The target is uL22, a protein of the large ribosomal subunit. The site considered here is a largely helical surface with a short loop, rich in acidic side chains, and the binder is an antibody Fv made of heavy-chain (HC) and light-chain (LC) variable domains.

Target sequence: MMEVTAKLRGAAISAQKARLVADLIRGKSVAHALNILNFSNKKAAVLVKKALESAIANAEHNNSLDVDDLKVSTIYVDEGMSLKRIMPRAKGRADRITKRTCHITVKVGV

Starting design: VH: QVQLVQSGAEVKKPGASVKVSCKASGYGSTSRDVHWVRQAPGQGLEWMGYINLKVGYIKYNEKFRGKATMTSDTSASTAYMELSSLRSDDTAVYYCARKLKGRLAMNYWGQGTTVTVSS VL: DIVMTQSPSTLSASVGDRVTITCKASQDINNNLAWYQQKPGKAPKLLISDATTLQSGVPSRFSGSGSGTEFTLTISSLQPDDFATYFCQQLRSYPLTFGQGTKLEIK

Structure prediction before any mutation:
């Protein structure tokens, strides 16, 4: 079984949020996965779709595979770097915020 | 045998839109992707993107995102490309093309649709 | 974007001549290159795929060579039917891009 991989590193979303979307498309045909992602209103769906489209492009160029034959054989999300930031608020106050990131790995195959 | 038959020539005024069709027949060993390629008068070829007729996946050349909108009618085996807010520099011949499955090069081409944008 | 540069832009030659058209890619495209012939008023016709593979129905006087960044199309004995414009195309990455074309004029 041939698998073709793409990884989106440093996606600006928490791994938890990305995994919820990733779970929806695991094992699906690329056609079905694209439908799920296109009709989702979640920010994570945009990022997961970006990773999926990179895998599709790799399959087309490196392995001469057609998009209509592909399935999402593997998808997983690793936690990336987190950045702690100070957000200015009302006079004399500042919030601490954490900017989470993740790495989304998608593998497609026939 | 694979055939790609395109809609006829169009003459439009600036600001209008046009929708070019490409009917694909004879699927055999061909990819379900329909590519669009333009050629301005006396100029070379520019790839605009493709649409997959089976699953509706679209890949645009970012140069044409917003100008071109690709759609399809799977039951009629027809791809469409709509060009919006036409300008005189959109005057060109627009081709559809298809490749064989497992190949990258474009084996089959439509006859071309001439779109002329003039006042 | 991968830029494809053809040379020469125009080539004049006589029937029976051996002609060579060159296509240079701005980065490594392995063998993901095609050659097309286009006659006035007609759609392009695929001649060569994968840099070297001659397509069915294409006369054997056409051949392709090269890999990586430099590619050539050769016509071993030019015929009157070969008057046309020739394009290379890279298929390595999106956006797919064509060379600017080489117009072959028969003297």

Numbering is sequential along each chain; binder residues carry HC or LC, and unprefixed residues belong to the target. The site comprises a hydrophobic patch (Ala31, Leu34, Ile56, Val67), a helical face bearing Glu53, Ala57, Glu60, His61 and Asn62, and an acidic cluster (Asp66, Asp68, Asp69) following Ser64 in the loop.

All structures and outcomes here are computed, and none is measured. Each candidate is made from the best design so far, the incumbent, and compared with it.

## Candidate 1: HC K54S

HC Lys54, in CDR-H2, rests against Asp68. Substituting serine probably leaves the binder holding the target far less tightly, according to the prediction. No reliable pose emerges, so the reason is an inference: serine lacks both the reach and the positive charge that suit an acidic neighbour.

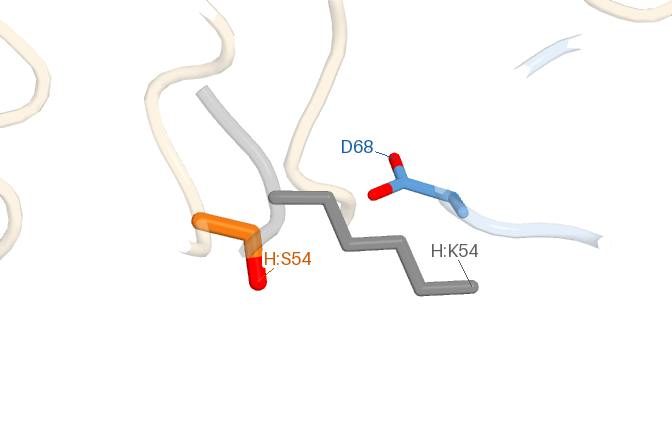
HC K54S beside Asp68, with the old side chain in gray, the new in orange and the target's residues in blue. The close-ups each come from a single predicted structure, whose polar contacts are dashed; some don't hold up in repeat predictions, and the text doesn't count them.

## Candidate 2: HC G102T/LC N32L

HC Gly102, in CDR-H3, grazes Ser64 and Asp66, while LC Asn32, in CDR-L1, lightly contacts His61. The variant carrying threonine and leucine, respectively, is predicted to be far less able to bind. It cannot be placed with confidence. Threonine may crowd the target's loop, or leucine may suit its polar surroundings poorly, but the effects cannot be separated.

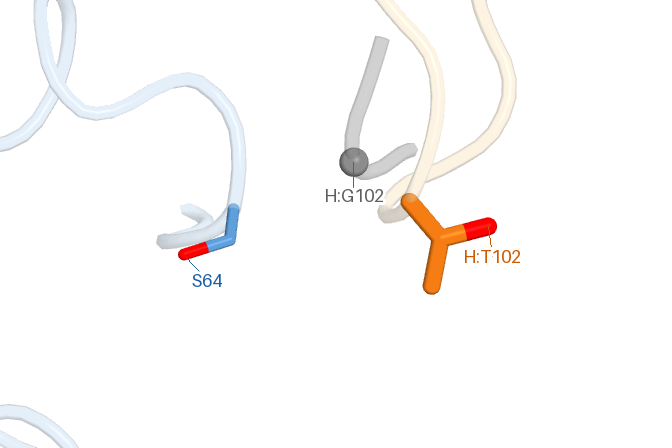
HC G102T with the target's Ser64.

## Candidate 3: HC L104S

HC Leu104, in CDR-H3, makes marginal contact with Glu60, His61 and Ser64. With serine in place, the modelled binder appears to fall far short of the incumbent, and its pose is uncertain. Such light contacts hardly explain the loss; leucine's hydrophobic bulk may instead support the shape of CDR-H3.

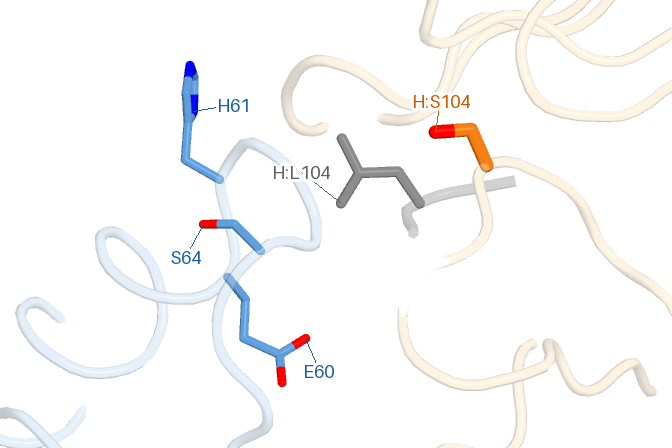
HC L104S with the target's Glu60, His61 and Ser64.

## Candidate 4: HC Y57M

HC Tyr57, in CDR-H2, lies across Leu34, Glu53, Ile56 and Val67. Methionine here is expected to leave binding much weaker. No dependable complex is obtained. Although hydrophobic, a flexible methionine probably cannot replace the broad, rigid surface that an aromatic ring offers this patch.

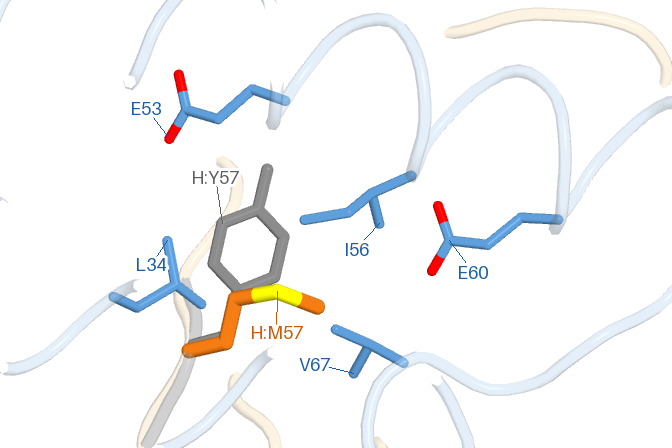
HC Y57M, laid onto the earlier design's pose, with Leu34, Glu53, Ile56, Glu60 and Val67.

## Candidate 5: LC S93Q

LC Ser93, in CDR-L3, only brushes His61. The glutamine variant is predicted to be about as able to bind as the incumbent, and is not carried forward. Glutamine makes the same glancing contact, suggesting that its extra length finds nothing useful to engage.

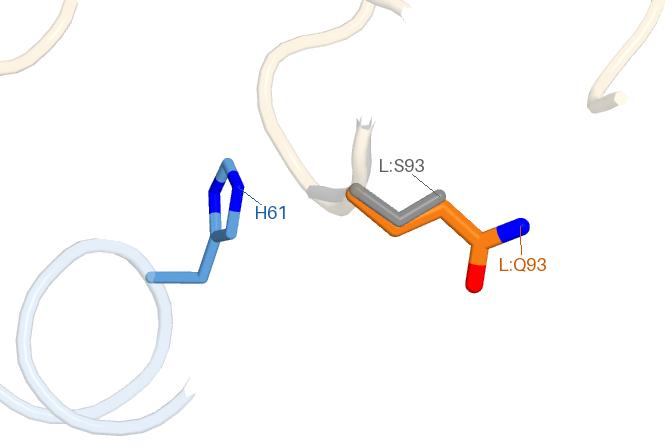
LC S93Q beside the target's His61.

## Candidate 6: HC V55I

HC Val55, in CDR-H2, sits against Ala31 and Asp68. With isoleucine in place, the binder is predicted to outbind the incumbent, and the substitution is carried forward. Isoleucine keeps those contacts and also reaches Val67. Its additional carbon probably fills space at the hydrophobic patch while preserving valine's branched shape near the backbone.

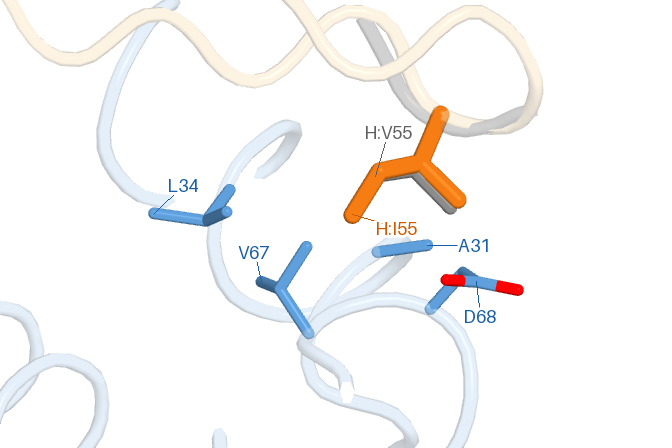
HC V55I with the target's Ala31, Leu34, Val67 and Asp68.

## Candidate 7: HC K99R

HC Lys99, in CDR-H3, forms a salt bridge with Asp66. Arginine leaves predicted binding about as tight, so the incumbent stands. The salt bridge persists, and HC Asp33 no longer lies close to the like-charged Asp66, though without evident benefit. Either positive side chain seems adequate here.

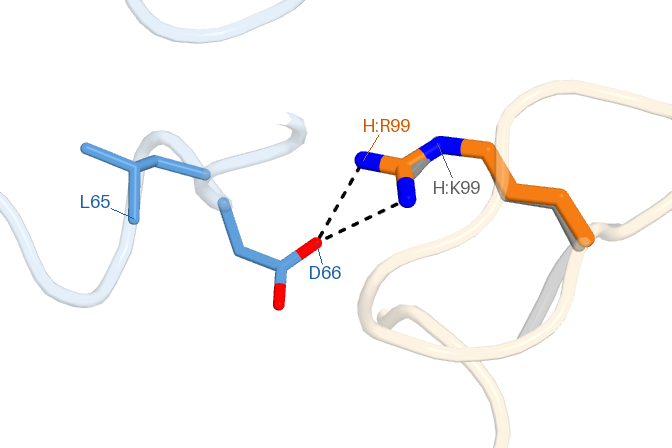
HC K99R with the target's Leu65 and Asp66.

## Candidate 8: HC D33Y/LC S93E

HC Asp33, in CDR-H1, lies near the like charges of Glu60, Asp66 and Asp68, and LC Ser93 skims His61. The variant with tyrosine and glutamate, respectively, is computed to be much less able to bind. It yields no trustworthy pose. Removing a repulsive charge might be expected to help, but tyrosine may be too large, or the added glutamate may be repelled by the acidic site. Neither substitution is tested alone.

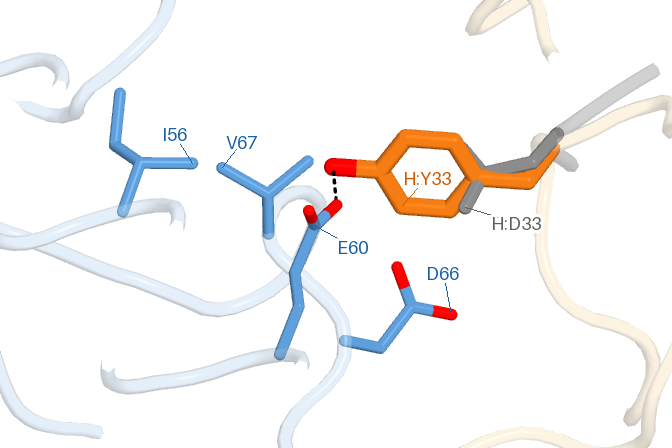
HC D33Y with the target's Ile56, Glu60, Asp66 and Val67.

## Candidate 9: HC G102Q

In the incumbent, HC Gly102 makes a backbone hydrogen bond to Asp66. With glutamine in place, the modelled binder appears to underperform by a wide margin, and no convincing pose is found. Together with the earlier threonine-containing candidate, this suggests that the loop needs glycine's small size or backbone freedom to approach the target.

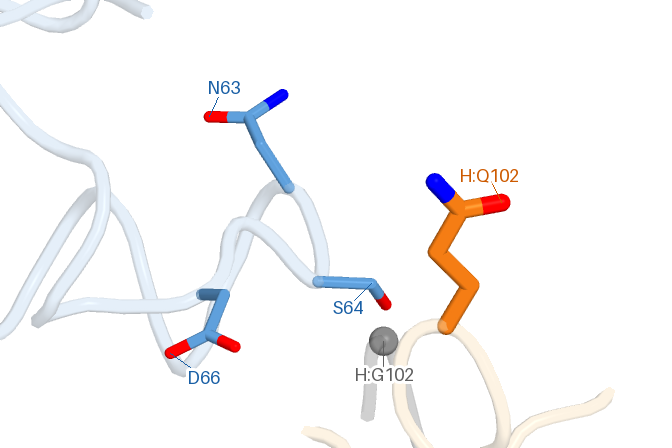
HC G102Q with the target's Asn63, Ser64 and Asp66.

## Candidate 10: HC R32K/LC S93R

HC Arg32, in CDR-H1, leans on Asp68, while LC Ser93 is just within reach of His61. Changing them to lysine and arginine, respectively, is expected to leave binding about as tight, and neither is kept. Each new residue reproduces its predecessor's contact. The added positive charge on LC apparently finds no acidic partner.

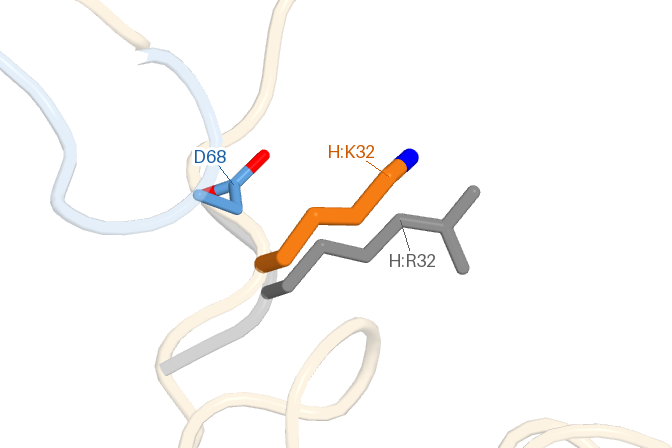
HC R32K beside the target's Asp68.

## Candidate 11: HC L104V

HC Leu104 lightly touches Glu60 and His61 in the incumbent. The valine variant is predicted to be far less able to bind. Valine has no consistent target contact, and losses appear elsewhere: the hydrogen bond from HC Tyr57 to Glu53, that from the LC Leu91 backbone to His61, and the packing of LC Tyr94 against Ala57. Since serine also fares badly, leucine's length and shape, beyond simple hydrophobicity, may help seat both chains.

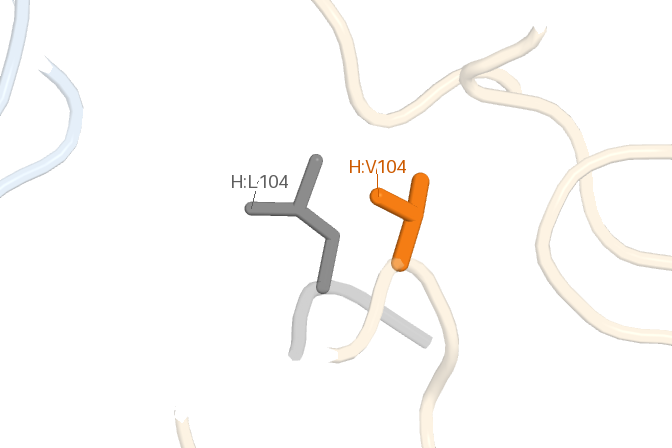
HC L104V, with the old binder laid onto the new pose and no target residue near enough to draw.

## Candidate 12: LC D50G/L96Y

LC Asp50, in CDR-L2, has no persistent target contact, and LC Leu96, in CDR-L3, grazes His61. With glycine and tyrosine in their respective places, the binder appears to match the incumbent in predicted binding, and the pair is set aside. Glycine remains out of contact, whereas tyrosine lies against His61 and hydrogen-bonds to it. Meanwhile, the LC Leu91 backbone bond to His61 and the packing of LC Tyr94 against Glu60 disappear, so gains and losses may cancel.

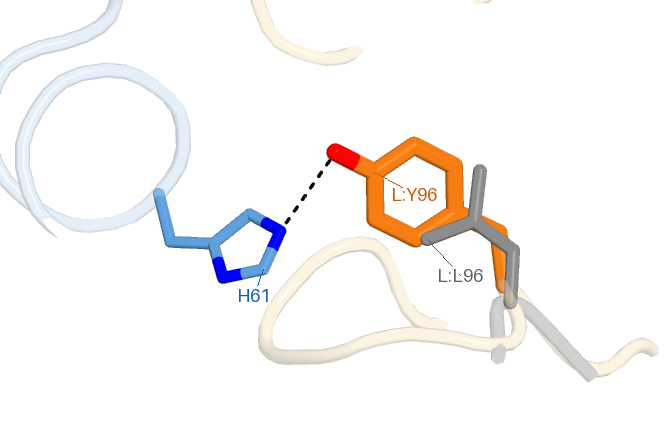
LC L96Y beside the target's His61.

## Candidate 13: HC Y57I

In the incumbent, HC Tyr57 covers Leu34, Glu53, Ile56 and Val67 and also hydrogen-bonds to Glu53. Isoleucine is predicted to leave the target held far less tightly. As with methionine, the binder has no reliable placement. Hydrophobicity alone seems insufficient, since neither replacement supplies the flat ring or its hydroxyl group.

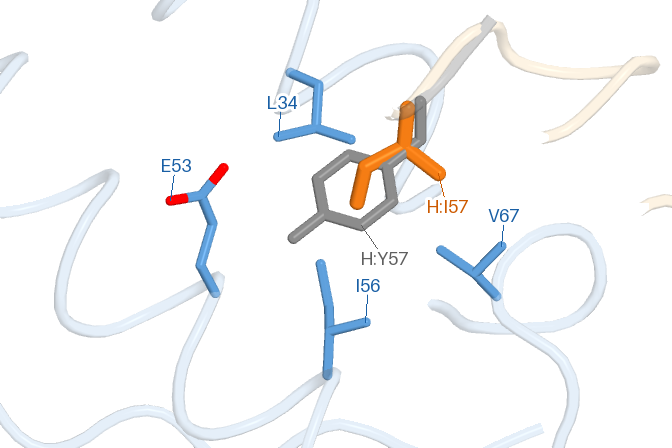
HC Y57I, laid onto the earlier design's pose, with Leu34, Glu53, Ile56 and Val67.

## Candidate 14: HC R32L

HC Arg32 rests against Asp68. The leucine variant is computed to be about as able to bind, leaving the incumbent unchanged. Leucine retains only a faint contact with Asp68, which suggests that neither positive charge nor close packing is essential at this position.

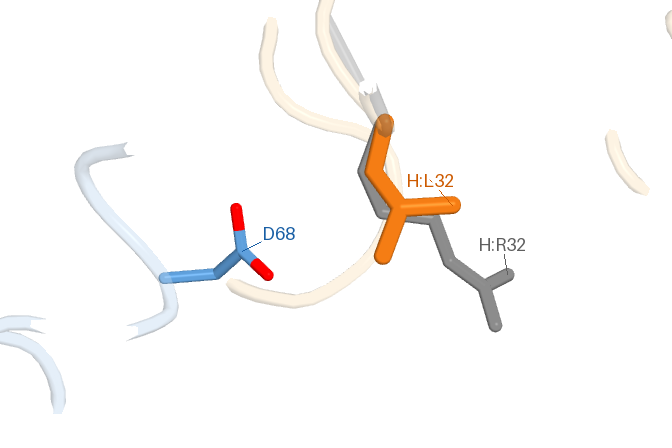
HC R32L beside the target's Asp68.

## Candidate 15: HC R32K/LC N32K

HC Arg32 contacts Asp68, and LC Asn32 brushes His61. With lysine at both positions, the binder is predicted to outbind the incumbent, and both substitutions are carried forward alongside HC V55I. HC Lys32 preserves the Asp68 contact, while LC Lys32 hydrogen-bonds to the backbone of His61. Lysine's reach and an extra positive charge near an acidic surface offer a plausible explanation. HC R32K brings no gain in its earlier pairing, but neither substitution is tested alone, so the credit belongs to the pair.

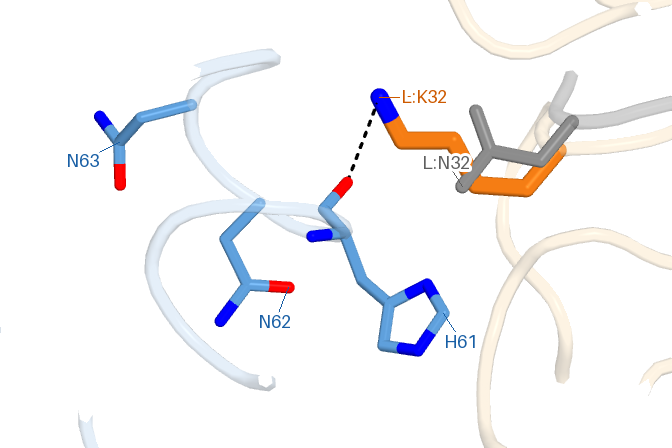
LC N32K with the target's His61, Asn62 and Asn63.

## Candidate 16: LC L96D

LC Leu96 makes only slight contact with His61. Aspartate here is expected to leave the binder holding the target more tightly, and this candidate becomes the incumbent. LC Asp96 hydrogen-bonds to His61, while the LC Leu91 backbone bond to that residue is lost. The earlier tyrosine-containing candidate makes the same exchange without a gain, so the bond alone is an incomplete explanation. A compact carboxylate may partner histidine better while disturbing its neighbours less.

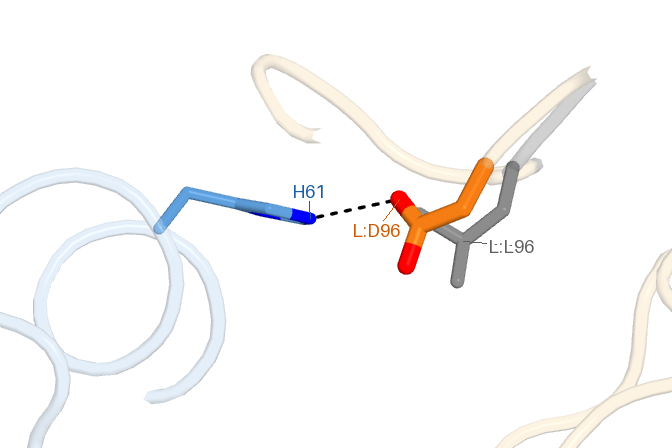
LC L96D beside the target's His61.

## Candidate 17: HC S31R/LC Y94Q

HC Ser31, in CDR-H1, skims Asp66, while LC Tyr94, in CDR-L3, lies along Ala57, Glu60 and His61 and hydrogen-bonds to Glu60. The variant with arginine and glutamine, respectively, is predicted to be less able to bind, and is not retained.

HC Arg31 contacts Ser64 and Asp66, forms a salt bridge with the latter and hydrogen-bonds to the Leu65 backbone; HC Asp33 is also no longer close to Asp68. LC Gln94 keeps the Glu60 hydrogen bond and the His61 contact but loses the packing against Ala57 and Glu60. The lost aromatic surface may outweigh the new polar contacts, although the paired change leaves this unresolved.

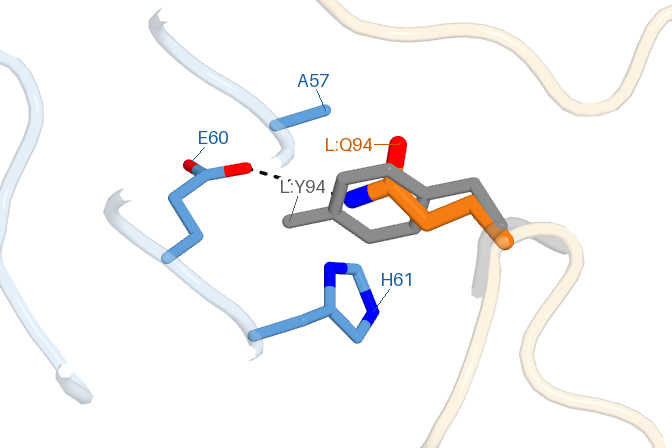
LC Y94Q with the target's Ala57, Glu60 and His61.

## The resulting design and the target's preferences

The best design overall is candidate 16, which carries HC R32K/V55I and LC N32K/L96D. Its predicted binding is far better than that of the starting design, and its interface is modelled with confidence.

Final design: VH: QVQLVQSGAEVKKPGASVKVSCKASGYGSTSKDVHWVRQAPGQGLEWMGYINLKIGYIKYNEKFRGKATMTSDTSASTAYMELSSLRSDDTAVYYCARKLKGRLAMNYWGQGTTVTVSS VL: DIVMTQSPSTLSASVGDRVTITCKASQDINNKLAWYQQKPGKAPKLLISDATTLQSGVPSRFSGSGSGTEFTLTISSLQPDDFATYFCQQLRSYPDTFGQGTKLEIK

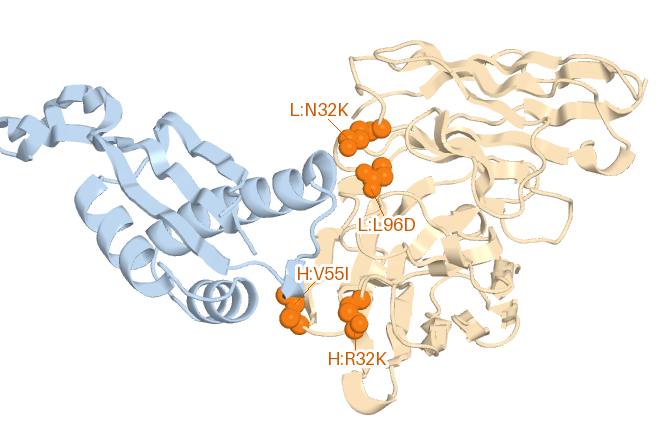
The final complex, with the target in pale blue, the binder in pale orange and side chains that differ from the start as orange spheres.

At the hydrophobic patch, the predictions favor the aromatic HC Tyr57, with HC Ile55 filling the space beside it. Along the helical face, they favor side chains that hydrogen-bond: HC Tyr50 and LC Tyr94, which also lie against Glu60, LC Asp96 at His61, and LC Arg92 at Asn62. LC Lys32 is favored in combination with HC Lys32, although its bond to the His61 backbone is not among the final model's main contacts.

At the acidic cluster, the favored design presents basic and polar residues. HC Lys101 forms salt bridges with Asp66 and Asp69, while HC Asn52 and HC Lys54 engage Asp68. Positive charge is not uniformly useful, however: HC position 32 tolerates leucine, and the candidate with arginine at LC position 93 gains nothing.

The predictions argue against replacing HC Tyr57 with methionine or isoleucine, trimming HC Lys54 to serine, shortening HC Leu104 or enlarging HC Gly102. The last two positions make little contact in the starting design, yet seem to demand a particular size and shape. New contacts appear most useful where they leave the existing aromatic packing and CDR-H3 geometry intact.